A minibinder against a DUF1667 domain-containing protein

The surface covered by the binder joined several strands of the target, a loop rich in small nonpolar residues, and an exposed helical face. The target was a DUF1667 domain-containing protein from Bacillota, and the binder was a 70-residue miniprotein. All structures and binding outcomes described here were computed, not measured.

Target sequence: METKEMICIVCPVGCHMQISEDKESETGYRVTGATCNRGPIYGVKELSNPTRLLTSTVKIHGGILPRIPVRTDTEIPKNKIFEVMEVINSIELNAPIKMGQILADNVLGLGVNIISSKSVSA

Starting binder: WHFDSNWIILRAKRKKDENGNPRNVTLLRHKKTGYYMVVVMRDPEGDGEWEPEYHMYKKEEDIDEDYFFN

The predicted pose of the binder on its target:
């Protein structure tokens, strides 16, 4: 694999790391640019596990708050994050909403739902 | 998440939860799409096994910065 560039977000320093394969290392990777050992650990994990839970908010009418938190109910592939955000951005709700309520089912055919993270009464 | 050079860090703050364990916050913007990401990097057990939260928004005004950074 060619060298990949990645920003470490474990702490505010934001080290710009370079990660490449190294068959001779214990992890199989060589990481440069980190100022502590947490960066290399984060970077290797990130390359090995390319999915994440995603959280955002959507507009809601008829409640005491103008927006309500939502999330995916399972991890999504990183290369689908922007497409999932387009689905989330299309959602507008009317109170009441119950925590865990499915707001969009089987998004993009991924087997993933968008659910409410909060209950809001009318 | 693979934050490459398309992501710009706008703000970052080292914080702690009520037990003194790390709860660090980073705000990023994606140069090509204009989307915002807030990452909350937590170690709630104090054992080095952090649990990230990824919060994504289309508009900066949708981000409750006081909630995340204060």
């Amino acid at each position: 694999m060619e060298t990949k560039e990645m920003i470490c977000i474990v702490c505010p320093v934001g080290c710009h790391m370079q990660i490449s394969e190294d068959k001779e290392s214990e992890t199989g990777y060589r990481v440069t640019g980190a100022t502590c050992n947490r960066g290399p650990i984060y970077g290797v994990k990130e390359l090995s596990n390319p999915t994440r839970l995603l959280t955002s908010t959507v507009k809601i009418h008829g409640g005491i708050l103008p927006r309500i938190p939502v999330r995916t109910d399972t991890e999504i592939p990183k290369n689908k994050i922007f497409e999932v955000m387009e689905v989330i951005n299309s959602i507008e709700l009317n109170a009441p909403i119950k925590m865990g309520q499915i707001l969009a089912d089987n998004v993009l055919g991924l087997g993933v739902n968008i659910i409410s993270s909060k209950s809001v009464s009318a | 998440w693979h934050f490459d050079s398309n992501w710009i860090i706008l703000r970052a703050k080292r914080k702690k939860d009520e037990n003194g364990n790390p709860r660090n916050v980073t705000l990023l913007r994606h140069k090509k799409t204009g989307y915002y990401m807030v990452v909350v990097m937590r170690d709630p057990e104090g054992d080095g096994e952090w649990e990230p939260e990824y919060h994504m928004y289309k508009k900066e005004e949708d981000i409750d910065e006081d909630y995340f950074f204060n």

Each variant was built on, and compared with, the best design so far, called the working design. All mutations were in the binder.

Against the target, Tyr57Trp with Asp62Pro made for a worse predicted binder. Tyr57 had only grazed the target, while Asp62 had formed a salt bridge with target Arg67. Proline cannot supply that charge and restricts the backbone, but the variant had no reliable placement from which to judge either mutation.

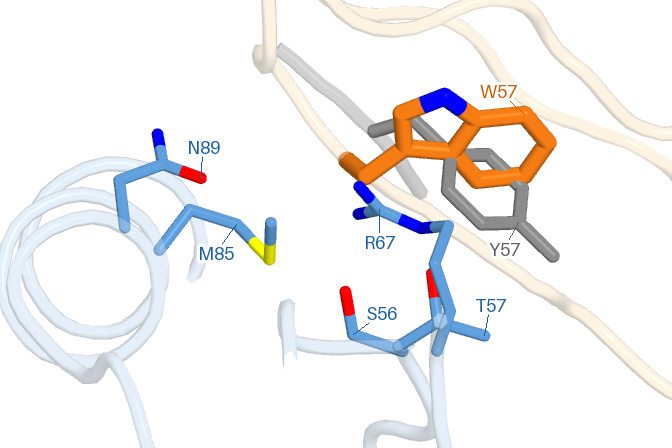
Tyr57Trp near target Ser56, Thr57 and Met85, with the old side chain gray, the new one orange and target residues blue. These views use one predicted model apiece and draw its polar contacts as dashes; the text counts only contacts that most of the models share.

The verdict on Phe3Leu, Asn24Phe and Tyr57His was essentially unchanged predicted binding. Leu3 kept the backbone hydrogen bond to target Ile7 and the contact with Ile9. Phe24 exchanged a hydrogen bond to the backbone of target Val10 for packing along Val10, Cys11 and Pro12, and His57 settled against target Ser56 and Thr57. Gains and losses may have cancelled, and the working design stood.

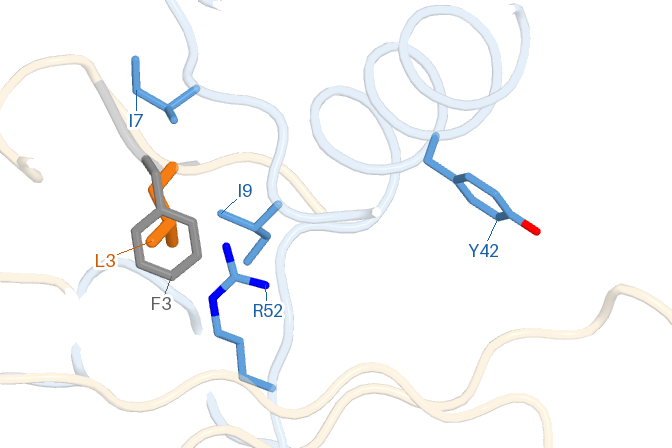
Phe3Leu beside target Ile7 and Ile9.

Together, Asn24Tyr, Met56Trp and Asp62Gln pushed predicted binding sharply downward, leaving no dependable bound structure. Met56, on the binder's fourth strand, had nestled among target Leu54, Ile81, Phe82 and Met85. A rigid indole may not have fitted there, although the other mutations also removed polar contacts.

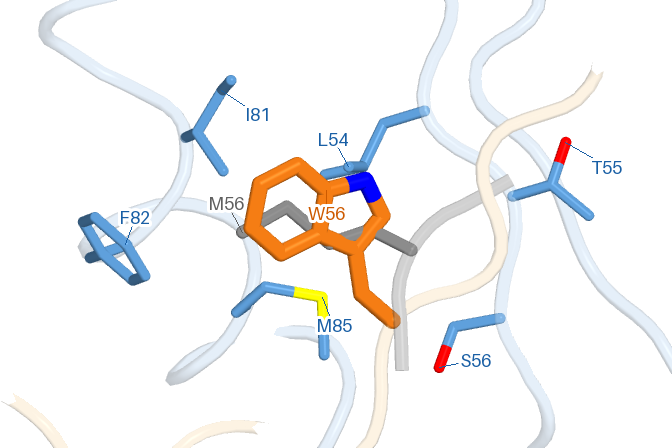
Met56Trp among target Leu54, Ile81, Phe82 and Met85.

Modelling indicated that Asn24Arg with Asp62Tyr strengthened the interface. Arg24, on the second strand, lay against target Cys11 instead of hydrogen bonding to Val10. Tyr62 gave up the salt bridge but stayed against target Arg67, whose flat, charged group can suit an aromatic ring. Neither original polar contact appeared essential, and this variant became the working design.

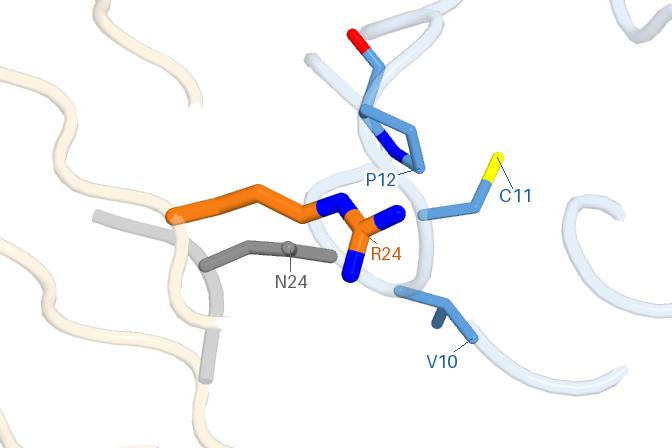
Asn24Arg beside target Val10, Cys11 and Pro12.

Trp50Tyr, Glu51Tyr and Tyr54Phe seemed to enhance predicted affinity. Trp50 had by then only brushed the target, whereas Tyr50 packed against target Cys11 and Pro12. Phe54 retained its contact with target Arg52 and its backbone pairing with Thr55, and also reached Ile9. Tyr51 made no lasting contact. The binder shifted, its Arg14 gaining a hydrogen bond to the backbone of target Pro12 while Trp1 and Phe3 lost theirs. Better coverage of the nonpolar loop plausibly outweighed those losses, and all three mutations were carried forward.

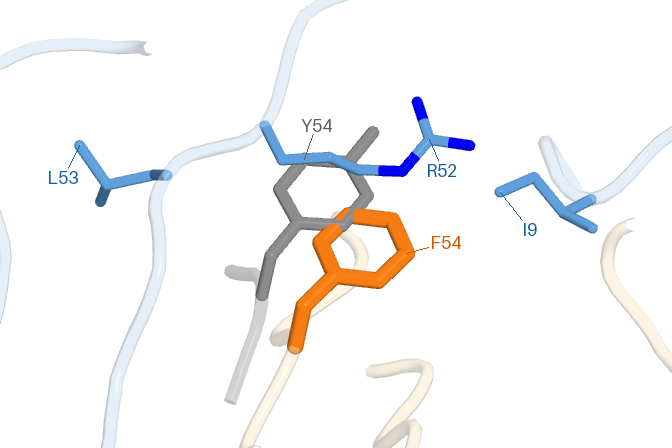
Tyr54Phe near target Ile9, Arg52 and Leu53.

Against the target, Asn19Tyr, Arg23Met and Val39Ile made for a poorer binder in the calculations. None of these positions held a steady contact before or after. Binder Arg14 lost its hydrogen bond to target Pro12, suggesting an indirect effect that the local contacts did not explain.

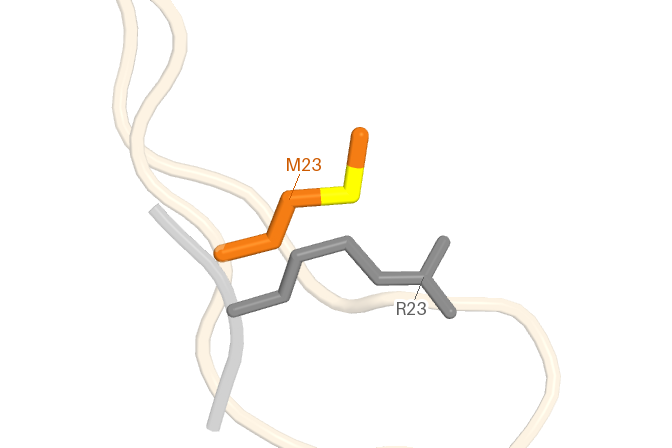
Arg23Met, with no target residue close enough to be drawn.

The verdict on Phe3Trp with Thr33Ile was greatly reduced predicted binding. Trp3 reached target Ile9, where Phe3 had merely skimmed Lys78, and Ile33 touched target Phe82 as threonine had. The contacts gave no reason for the decline, though replacing a loop threonine may have disturbed the binder itself.

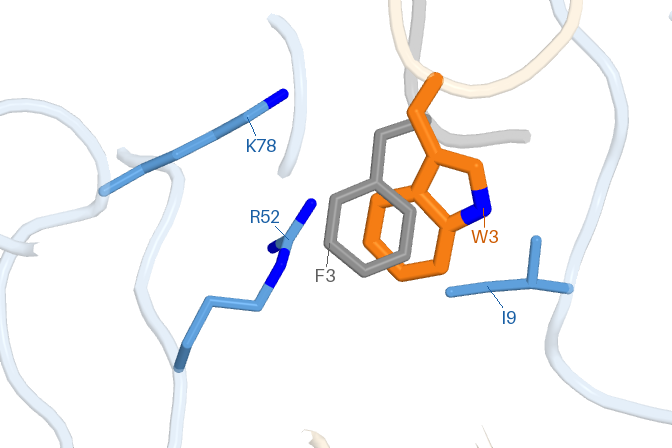
Phe3Trp near target Ile9, Arg52 and Lys78.

Tyr35Arg and Glu49Asp drove predicted binding steeply downward, and no credible pose emerged. Glu49 had scarcely reached target Arg38. Tyr35, on the third strand, had packed against target Phe82 and Met85 while hydrogen bonding to Glu86 and Asn89. Losing a ring suited to both halves of this helical patch was the likelier cause.

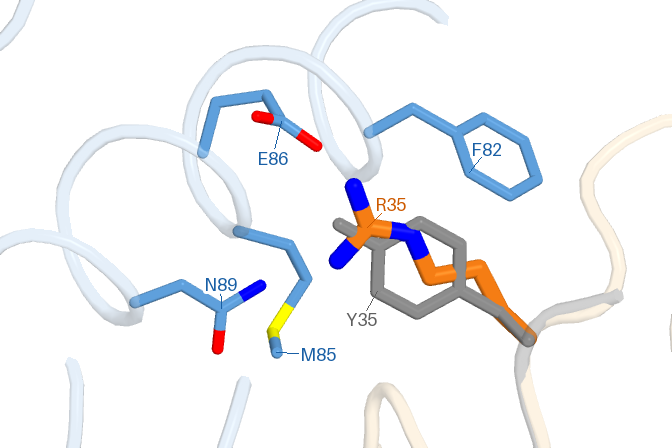
Tyr35Arg, laid onto the earlier pose, beside target Phe82, Met85, Glu86 and Asn89.

In the model, Tyr35Met with Met41Trp weakened the interface. Met35 preserved the nonpolar packing but lost both hydrogen bonds. Trp41 traded packing on target Ile9 and Val10 for Cys11 and Pro12, and hydrogen bonded to the Ile9 backbone, while binder Arg14 lost its bond to Pro12. The result again suggested a role for the Tyr35 hydroxyl, without isolating it.

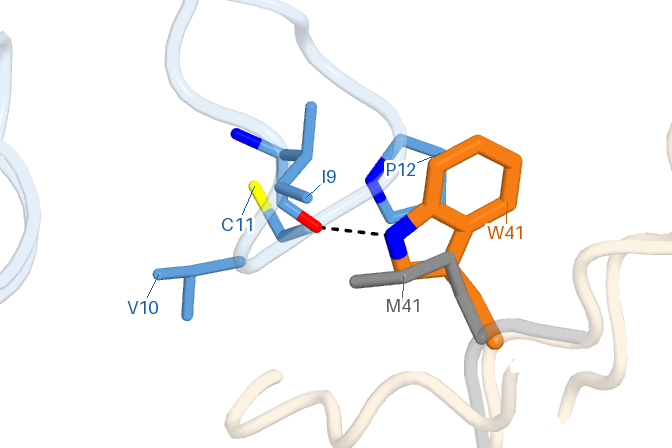
Met41Trp along target Ile9, Val10, Cys11 and Pro12.

Phe3Leu with Lys58Leu appeared to diminish computed affinity severely, and the binder could not be placed with confidence. Phe3 had been marginal, and Lys58 had rested against target Asn89. Leu3 had been tolerated earlier, which cast suspicion on a nonpolar residue at position 58, but the working design had changed since then.

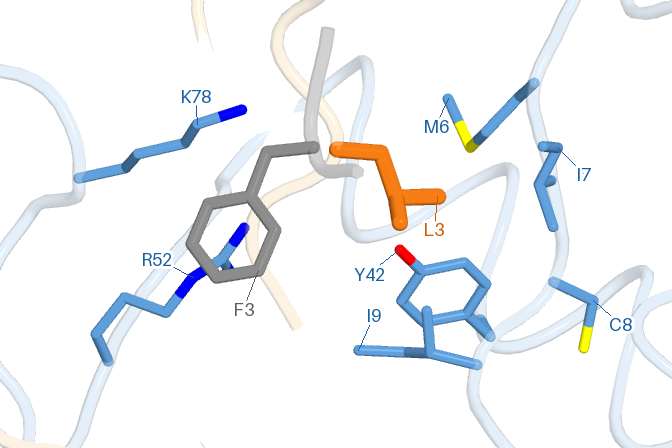
Phe3Leu, laid onto the earlier pose, near target Ile7, Ile9 and Lys78.

Against the target, Thr33Ile with His55Leu made for a much worse predicted binder. The new side chains still touched target Phe82 and Thr55, respectively, but the binder moved, and its Arg14 and Tyr50 lost their contacts with the Cys11 and Pro12 region. Both variants containing Ile33 fared badly, though neither tested it alone.

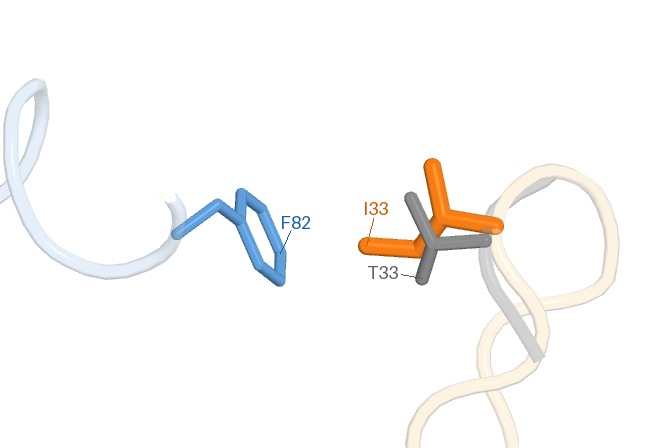
Thr33Ile beside target Phe82, with the old binder laid onto the new pose.

The verdict on Tyr50Ile with Met56Ala was a large fall in predicted binding. Ile50 lost touch with the target loop. Ala56 kept its backbone hydrogen bonds and its contacts with target Leu54 and Met85, but fell short of Ile81 and Phe82. The pose shifted, probably because two separate patches had lost packing.

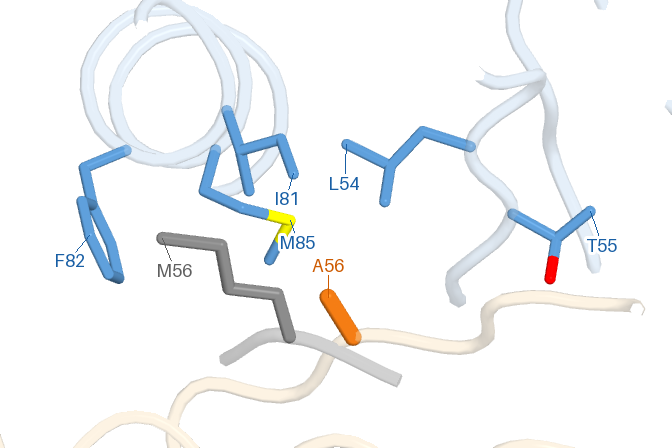
Met56Ala facing target Leu54, Ile81, Phe82 and Met85.

Gly48Ala and Tyr62Met left predicted binding about where it was. Ala48 lost glycine's faint contact with target Arg38, and Met62 replaced tyrosine against target Arg67, suggesting that a ring was not required. Binder Tyr50 left the target loop, perhaps offset by a new salt bridge between binder Asp4 and target Lys78. The mutations were not retained.

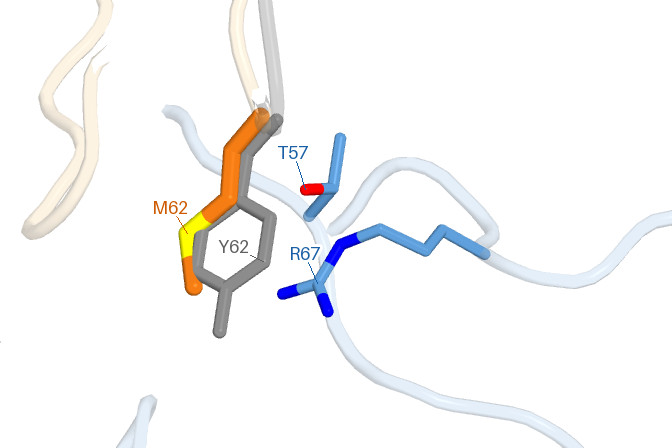
Tyr62Met beside target Thr57 and Arg67.

Modelling suggested that Met41Val, Tyr50Lys and Phe54Leu loosened the interface. Val41 kept target Ile9 and picked up Cys11 and Pro12, but Lys50 found no steady partner, and Leu54 no longer reached Ile9. The added contacts apparently did not make up for two missing rings.

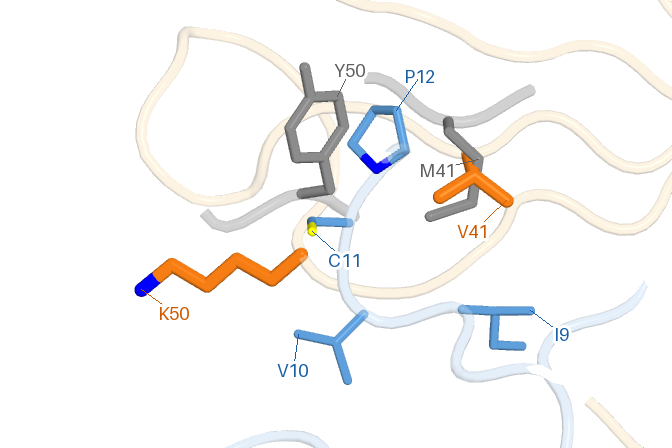
Met41Val and Tyr50Lys near target Ile9, Val10, Cys11 and Pro12.

Tyr50Phe, Phe54Tyr and Tyr62Asp seemed to diminish predicted affinity greatly. Asp62 recovered the salt bridge with target Arg67, but the pose shifted, Phe50 left Cys11 and Pro12, and Tyr54 lost Ile9. Binder Arg24 also came close to target Arg38, a potentially repulsive pairing. The placement of a hydroxyl may have mattered at either ring.

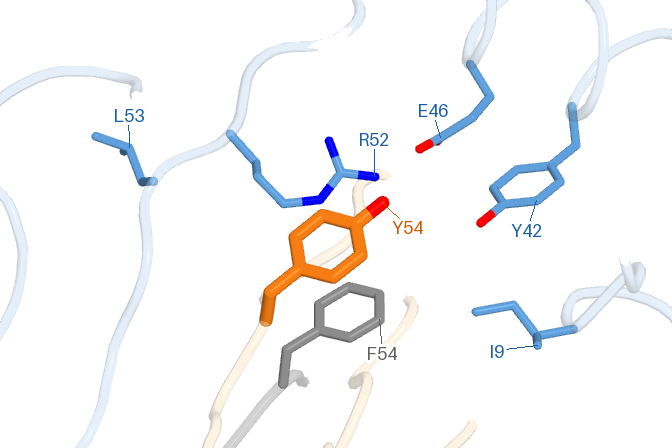
Phe54Tyr near target Ile9, Tyr42, Glu46 and Arg52.

Against the target, Glu49Tyr with Met56Leu made for a far weaker modelled binder. Tyr49 gained packing on target Arg38, but Leu56, like alanine, missed target Ile81 and Phe82, and binder Tyr35 lost its hydrogen bond to Glu86. The hollow probably needed methionine's long, unbranched side chain.

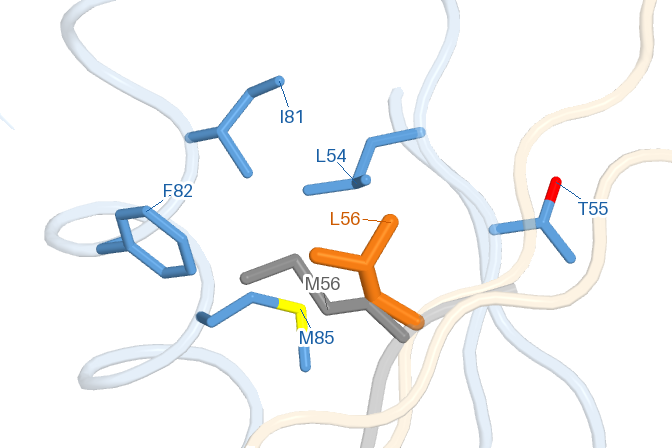
Met56Leu facing target Leu54, Ile81, Phe82 and Met85.

The verdict on Ile8Glu with Thr26Ile was improved predicted binding, and both were kept. Neither position, on the first and second strands, held a steady target contact before or after. Binder Phe3 gained packing on target Glu5 and Ile7, while Met41 lost Val10. Any benefit was presumably indirect, perhaps through the binder's sheet, since isoleucine favors strands.

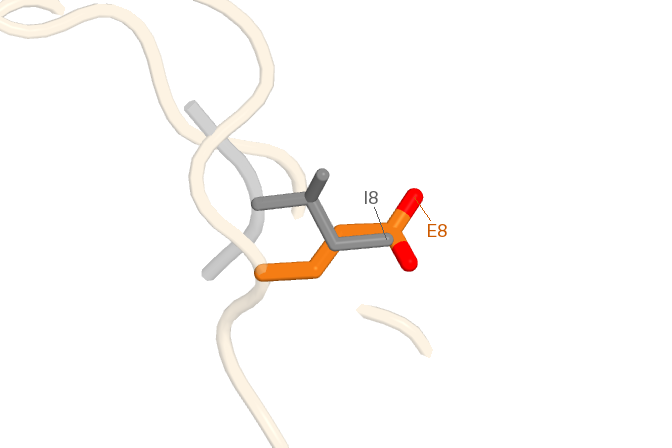
Ile8Glu, with no target residue close enough to be drawn.

This variant was the best overall, with a confidently modelled interface and far better predicted binding than the start. It carried Ile8Glu, Asn24Arg, Thr26Ile, Trp50Tyr, Glu51Tyr, Tyr54Phe and Asp62Tyr.

Final binder: WHFDSNWEILRAKRKKDENGNPRRVILLRHKKTGYYMVVVMRDPEGDGEYYPEFHMYKKEEYIDEDYFFN

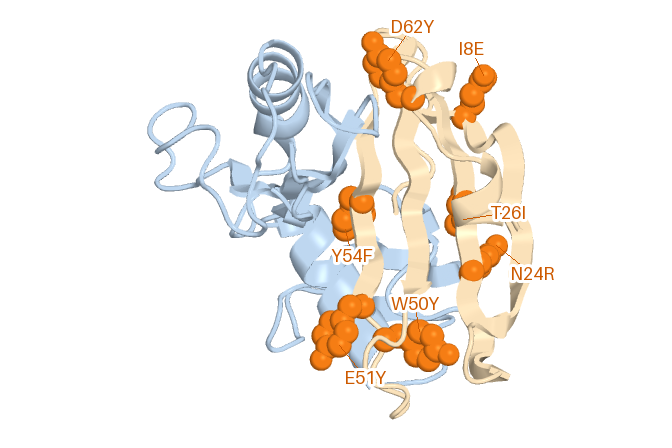
The final complex, with the target pale blue, the binder pale orange and side chains that differ from the start as orange spheres.

The predictions favored a binder whose fourth strand paired with the backbone of target Thr55, with packing on either side. Toward the helix, they favored methionine at binder position 56, reaching target Leu54, Ile81, Phe82 and Met85, and tyrosine at 35, combining nonpolar contact with hydrogen bonds to target Glu86 and Asn89. Toward the loop, they favored binder Phe54 against target Ile9, Tyr50 and Met41 over Cys11 and Pro12, and Arg14 bonding to the loop backbone. Target Arg67 accepted tyrosine or methionine at binder position 62 without a salt bridge.

The predictions disfavored shorter, branched or bulky replacements for binder Met56, removal of Tyr35 or Tyr50, and added nonpolar side chains at 33, 55 or 58. Because every variant combined mutations, these preferences remained inferences, strongest where several variants agreed.